# Antibody recognition of a Variovorax HicB family protein

The target, a HicB family protein from Variovorax: MRHSQKHRGKTIVVHARHREHRHGYAWTYSVEELPAIAGCGITGDDPGAREIALRQAMCAARRAIDQLDEARIPPGGGTPGLAMG

The starting antibody Fv: VH: EVQLQESGPSLVKPSQTLSLTCSVTGDFADVVAVSWIRKFPGNKLEYMGYIFFDGSTHYHPSLKSRISITRDTSKNQHYLQLSSVTTEDTATYYCANPLFEYWGEGTLVTVSA VL: DIVLTQSPATLSVTPGDSVSLSCRASQSVNRFLHWYQQKSHESPRLLIKYASTLESGIPSRFSGSGSGTDFTLSINSVETEDFGMYFCQQLITYPVTFGGGTKLEIK

Numbering runs sequentially along each chain. Binder residues are marked VH or VL, and unmarked residues belong to the target.

The site has three parts. VH side chains rest on strands bearing His15, Ala26, Thr28 and Ile42, VH aspartates pair with Arg19 and Arg22, and VL gathers around the loop at Pro35 and Ala36. All structures and binding effects here are computed, and none is measured in a laboratory. Each mutant is compared with the parent sequence, the best design up to that point.

## 1. VL K49L and VL L91R

VL Lys49, in the framework, makes no steady target contact, while VL Leu91 in CDR-L3 packs against Ala36. What these mutations produce is weaker predicted binding, with no reliable placement on the target. Arginine may be unwelcome against a nonpolar alanine, though either change could be responsible.

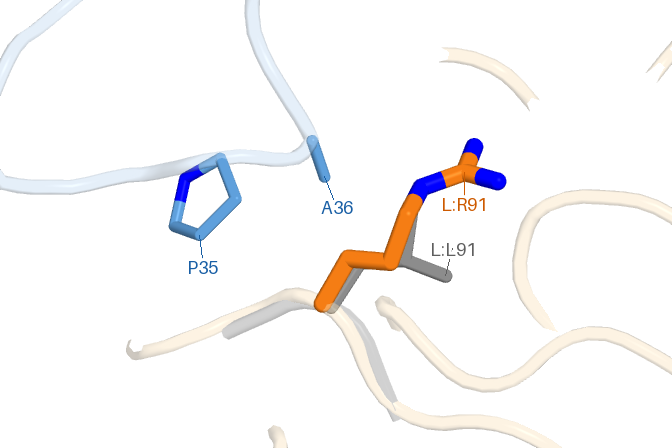
VL L91R near Pro35 and Ala36, overlaid on the parent's pose, with the old side chain gray, the new orange and target residues blue. Throughout, dashed lines are the polar contacts of just the one model drawn; a bond that most other predictions lack is treated as absent in the text.

## 2. VH F53Q and VL F32Y

VH Phe53 in CDR-H2 lies against His15 and Thr28, and VL Phe32 in CDR-L1 against Ala36, Ile37, Leu68 and Ile73. The predicted effect is that binding gets much stronger, and this mutant becomes the parent sequence.

The pose shifts. VH Gln53 keeps both partners, VL Tyr32 meets Leu34, Ala36 and Leu68, VH Leu99 gains Ala38, and VL Leu91 gains Pro35. A closer fit around this loop may explain the improvement.

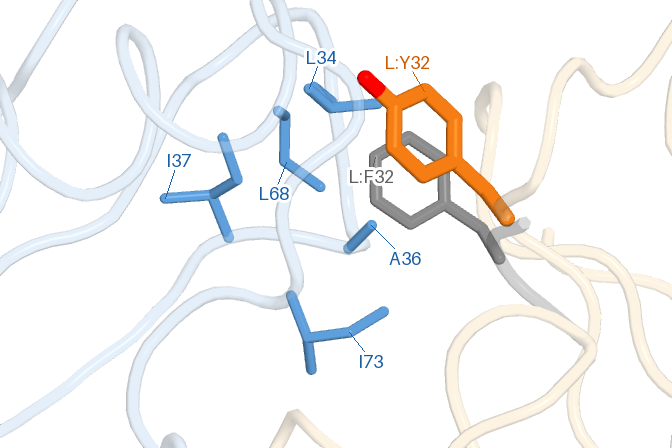
VL F32Y with Leu34, Ala36, Ile37, Leu68 and Ile73.

## 3. VH F52L and VL L91S

VH Phe52 in CDR-H2 spans Val13 to His15 and Thr28 to Ser30. VL Leu91 packs against Pro35 and Ala36, sharing a backbone hydrogen bond with the latter. According to the prediction, the mutations make the binder far worse at holding the target. No dependable pose emerges, perhaps because both smaller side chains give up nonpolar surface.

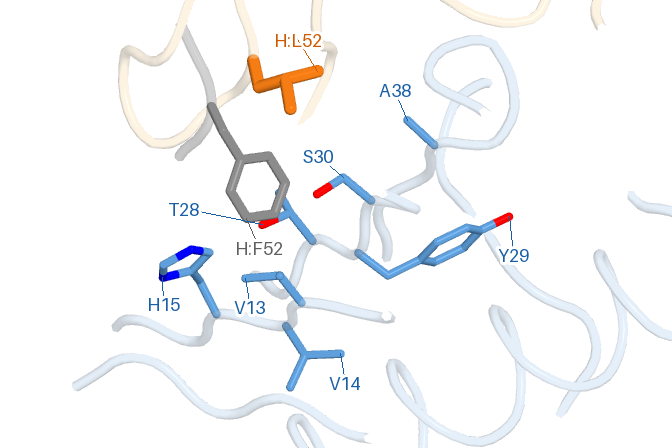
VH F52L with Val13 to His15 and Thr28 to Ser30.

## 4. VH D30E and VH Q53F

VH Asp30 in CDR-H1 forms salt bridges with Arg19 and Arg22 and a backbone hydrogen bond to Arg17. VH Gln53 touches His15 and Thr28. It would seem that the pair leaves predicted affinity about where it was, so the parent sequence stays.

In a shifted pose, VH Glu30 keeps the Arg22 bridge, packs against Arg17 and Arg19, and hydrogen-bonds to the Glu20 backbone. VH Phe53 regains its original contacts. This tolerance hints, without proof, that VL Tyr32 drives the gain in mutant 2.

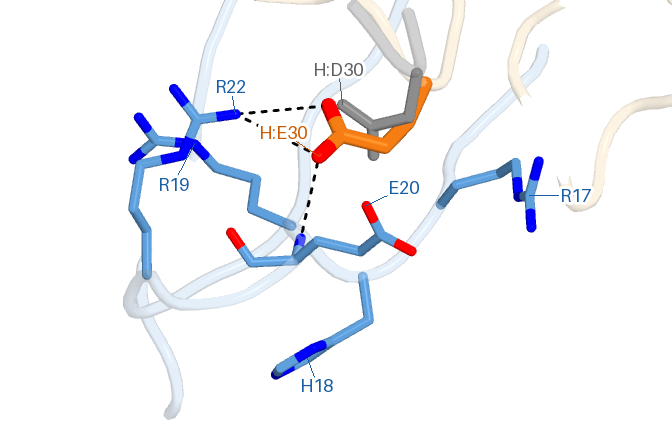
VH D30E with Arg17, Arg19, Glu20 and Arg22, the parent overlaid on the new pose.

## 5. VH F28L and VL Y50N

VH Phe28 in CDR-H1 rests on Ile42. VL Tyr50 in CDR-L2 hydrogen-bonds to the Ala36 backbone and touches Leu68. The computed result is much weaker binding. VH Leu28 only grazes the target and VL Asn50 loses steady contact, suggesting that neither has the reach of the ring it replaces.

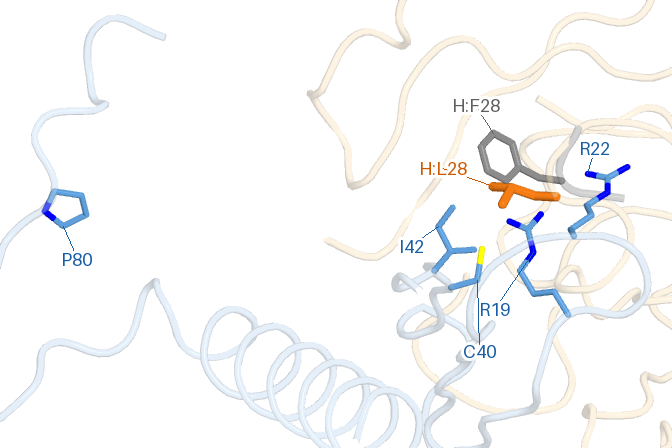
VH F28L with Arg19, Arg22, Cys40 and Ile42.

## 6. VL L91I and VL Y94D

In CDR-L3, VL Leu91 contacts Pro35 and Ala36, and VL Tyr94 lies against Pro35. The expected effect is that binding gets far weaker, and the model cannot settle on a pose. Isoleucine branches closer to the backbone and aspartate replaces a ring with a charge, so either could spoil the fit around the proline.

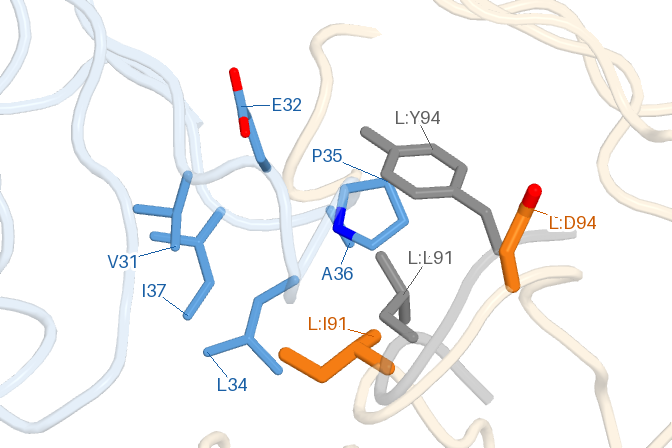
VL L91I and VL Y94D beside Leu34 to Ile37.

## 7. VL K49Q and VL T93I

VL Lys49 has no steady partner, and VL Thr93 in CDR-L3 only brushes Glu33 and Pro35. According to the prediction, this mutant is much worse at holding the target and has no trustworthy pose. Such sparse contacts do not explain the loss.

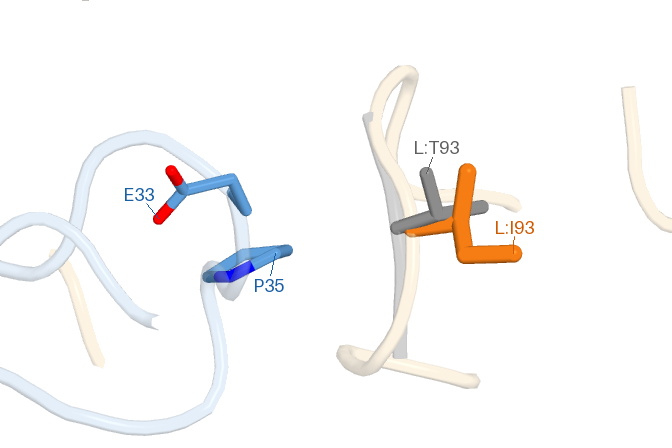
VL T93I near Glu33 and Pro35, overlaid on the parent's pose.

## 8. VH F28R and VH D30W

VH Phe28 covers Ile42, while VH Asp30 pairs with Arg19 and Arg22. These mutations appear to leave modelled affinity far lower, with the placement unresolved. Removing an acid and adding a positive charge near the target's arginines plausibly turns attraction into repulsion.

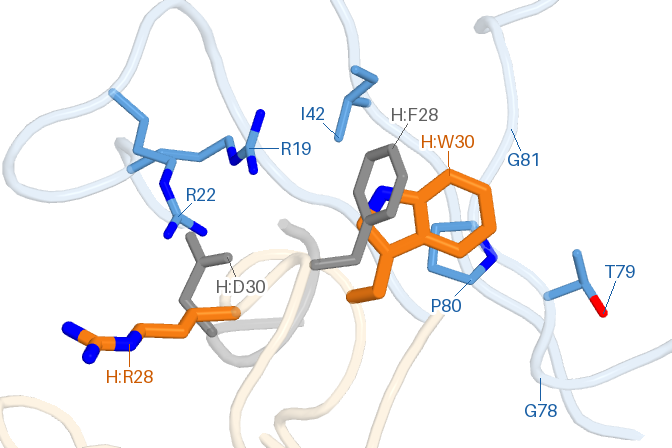
VH F28R and VH D30W near Arg19, Arg22 and Ile42, overlaid on the parent's pose.

## 9. VH Q53P and VH H58R

In CDR-H2, VH Gln53 touches His15 and Thr28, whereas VH His58 has no steady contact. What the pair produces is tighter predicted binding, making this the new parent sequence.

VH Pro53 keeps both contacts and may stiffen its loop, while the long VH Arg58 reaches the Glu32 backbone with a hydrogen bond. Either could help. Elsewhere, VH Phe28 adds Cys40 and Gly41, and VH Asp27 gains a salt bridge to Arg22 as VH Asp30 loses its bridge to Arg19.

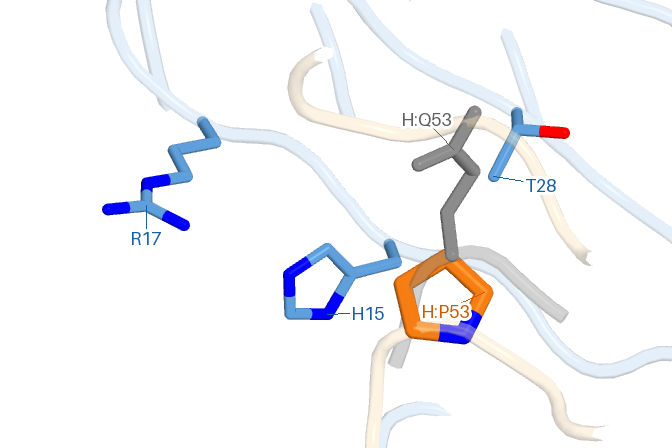
VH Q53P with His15, Arg17 and Thr28.

## 10. VH S56T and VL Y94P

VH Ser56 in CDR-H2 lacks a steady partner, and VL Tyr94 packs against Pro35. The predicted effect is that binding gets much weaker, and no convincing complex forms. Proline, the more drastic change, removes the aromatic face and may distort CDR-L3.

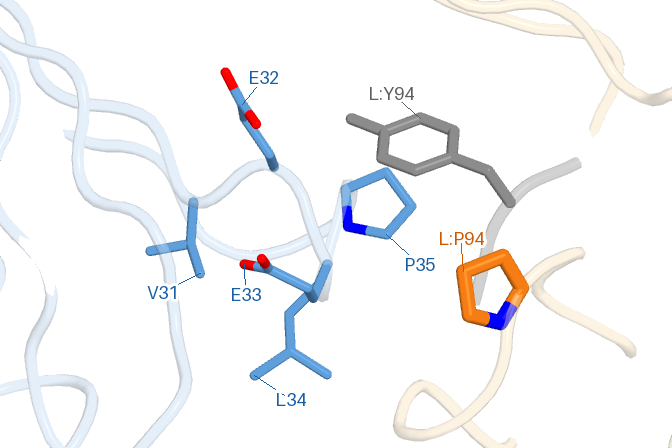
VL Y94P beside Glu32 to Pro35.

## 11. VH F52S and VL Y94F

VH Phe52 bridges two target strands, and VL Tyr94 meets Pro35. The model finds this mutant far worse at holding the target and cannot place it reliably. Serine presumably leaves the strands uncovered, although the lost tyrosine hydroxyl may also matter.

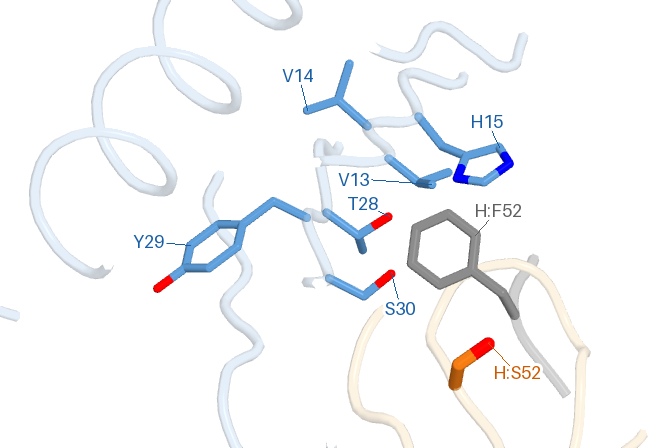
VH F52S with Val13 to His15 and Thr28 to Ser30.

## 12. VH V31F and VL R31K

VH Val31 in CDR-H1 sits against Arg17, Ala26 and Thr28, while VL Arg31 in CDR-L1 has no steady contact. It would seem that the mutations leave predicted affinity much lower.

VL Lys31 finds no partner. VH Phe31 adds Trp27, but the pose shifts and VH Phe52 loses Val13, Val14 and Thr28. The larger side chain may gain its contact by displacing a more valuable one.

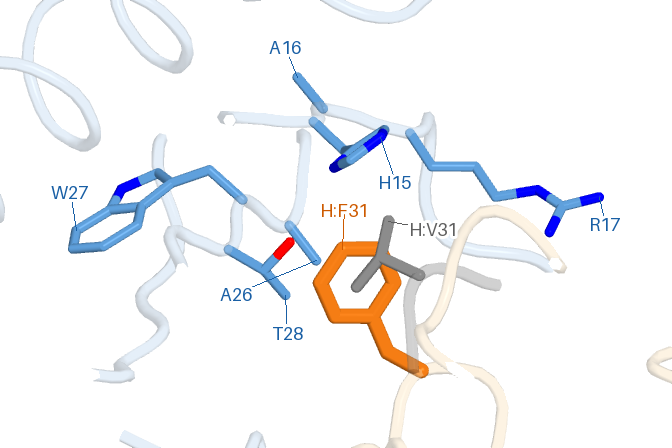
VH V31F with Arg17, Ala26, Trp27 and Thr28.

## 13. VL N30I and VL S52M

Neither VL Asn30 in CDR-L1 nor VL Ser52 in CDR-L2 steadily touches the target. The computed result is essentially unaltered binding, and the parent sequence stays. Neither replacement engages the target, so the added nonpolar surface apparently goes unused.

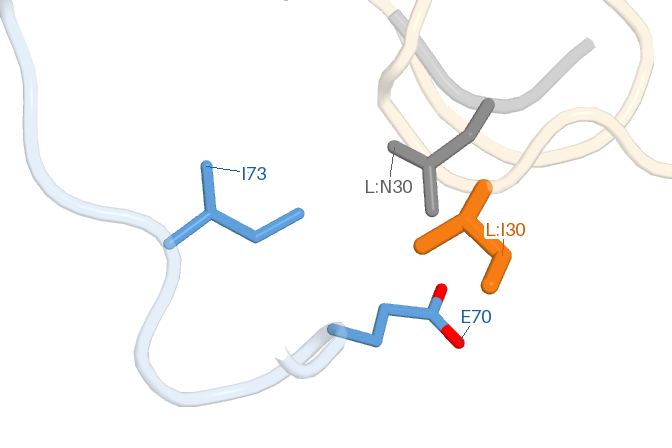
VL N30I with Glu70 and Ile73.

## 14. VL Y32R and VL Y94H

VL Tyr32 packs against Leu34, Ala36 and Leu68, and VL Tyr94 against Pro35. The expected effect is that binding gets far weaker, with the pose left uncertain. Arginine and the smaller, polar histidine are probably poor matches for these nonpolar partners.

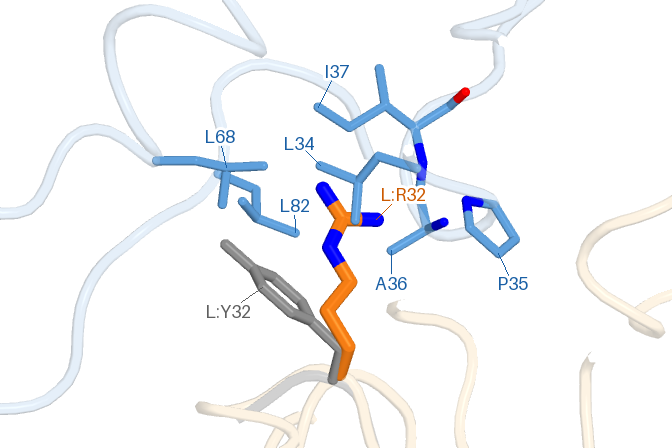
VL Y32R near Leu34, Ala36 and Leu68, overlaid on the parent's pose.

## 15. VH S56E and VH P98K

VH Ser56 has no steady contact, and VH Pro98 in CDR-H3 touches Ala38. According to the prediction, the mutations make the binder better at holding the target, and both enter the parent sequence.

VH Glu56 packs against Arg2, an opposite charge. VH Lys98 keeps Ala38 and adds a hydrogen bond to the Pro35 backbone. Both new contacts may contribute, although VH Val31 loses Arg17.

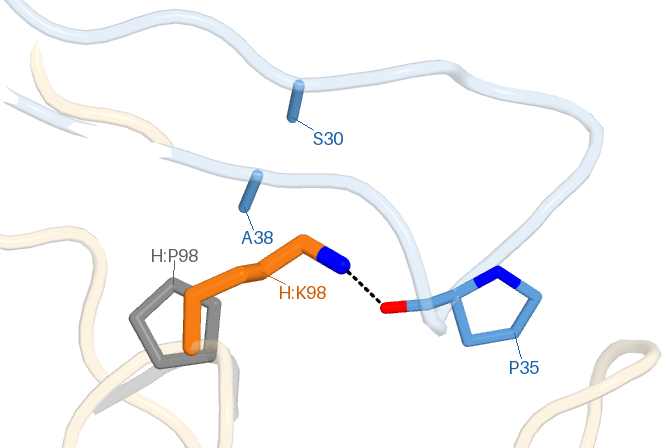
VH P98K with Ser30, Pro35 and Ala38.

## 16. VH K98S and VL T93A

VH Lys98 engages Pro35 and Ala38, while VL Thr93 skims Glu33 and Pro35. The pair appears to leave modelled affinity far lower. Both replacements make only faint contact, and in the shifted pose VH Phe52 loses Val13 to His15. Serine seems too short to supply either lysine's hydrogen bond or the packing that lysine and proline share.

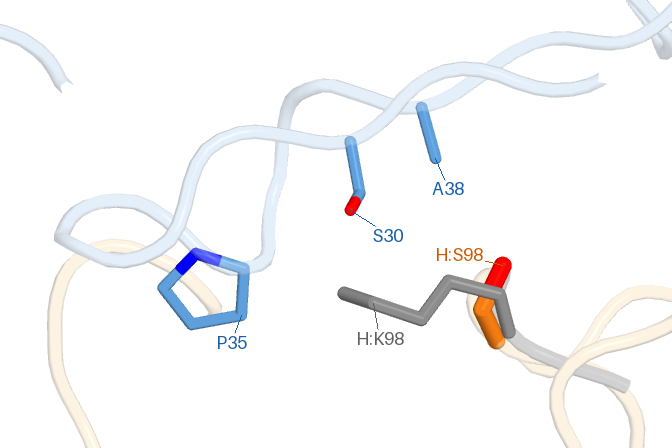
VH K98S with Ser30, Pro35 and Ala38.

## 17. VH G26E and VH F28Y

In CDR-H1, VH Gly26 grazes Arg22, and VH Phe28 covers Cys40, Gly41 and Ile42. What these mutations produce is much weaker predicted binding.

The pose shifts, VH Tyr28 leaves the strand for Leu82, and VH Asp27 loses its Arg22 bridge. VH Glu26 still only grazes Arg22. The added hydroxyl may not fit, or the loop may need glycine's flexibility.

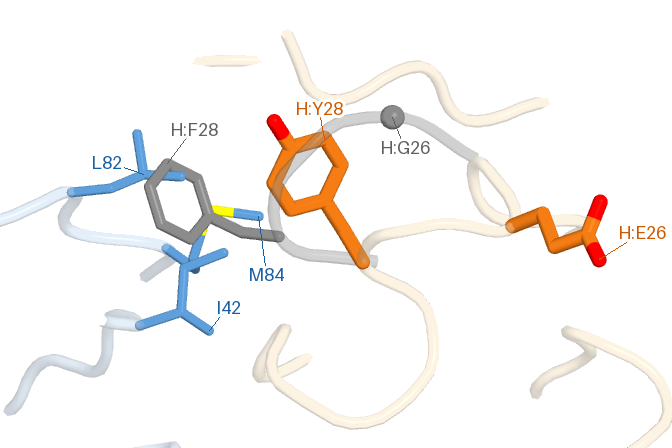
VH G26E and VH F28Y with Ile42, Leu82 and Met84, the parent overlaid on the new pose.

## What the target wants

The best design is mutant 15, which carries VH F53P, S56E, H58R and P98K with VL F32Y. Its interface is confidently modelled, and its predicted binding is far stronger than at the start.

Its sequence: VH: EVQLQESGPSLVKPSQTLSLTCSVTGDFADVVAVSWIRKFPGNKLEYMGYIFPDGETRYHPSLKSRISITRDTSKNQHYLQLSSVTTEDTATYYCANKLFEYWGEGTLVTVSA VL: DIVLTQSPATLSVTPGDSVSLSCRASQSVNRYLHWYQQKSHESPRLLIKYASTLESGIPSRFSGSGSGTDFTLSINSVETEDFGMYFCQQLITYPVTFGGGTKLEIK

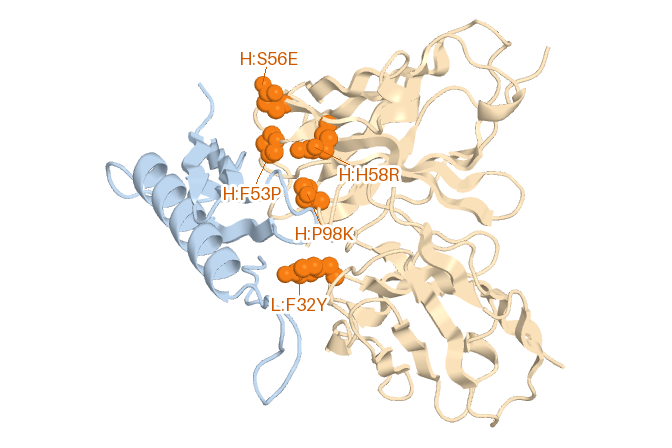
The final complex, with the target pale blue, the binder pale orange and side chains that differ from the start as orange spheres.

Because the mutations come in pairs, preferences at single positions remain inferences. On the strands, the predictions favor phenylalanine at VH 28 and VH 52 with a compact valine at VH 31, while VH 53 accepts several side chains. Around Leu34 to Ala38 they favor VL Leu91, VH Leu99 and tyrosines at VL 32, 50 and 94.

At the edges, the predictions favor acids at VH 27 and 30 facing the Arg17 to Arg22 stretch, and at VH 54 and 56 facing Arg2. Long hydrogen-bond donors at VH 58 and 98 reach the backbone of Glu32 and Pro35, and VL Arg31 pairs with Asp69 in the final model.

The changes to avoid, on these predictions, are shrinking the aromatic anchors, crowding VH 31, placing charges against the nonpolar loop residues, and altering VL 91, 93 or 94, where every mutant tested fares worse.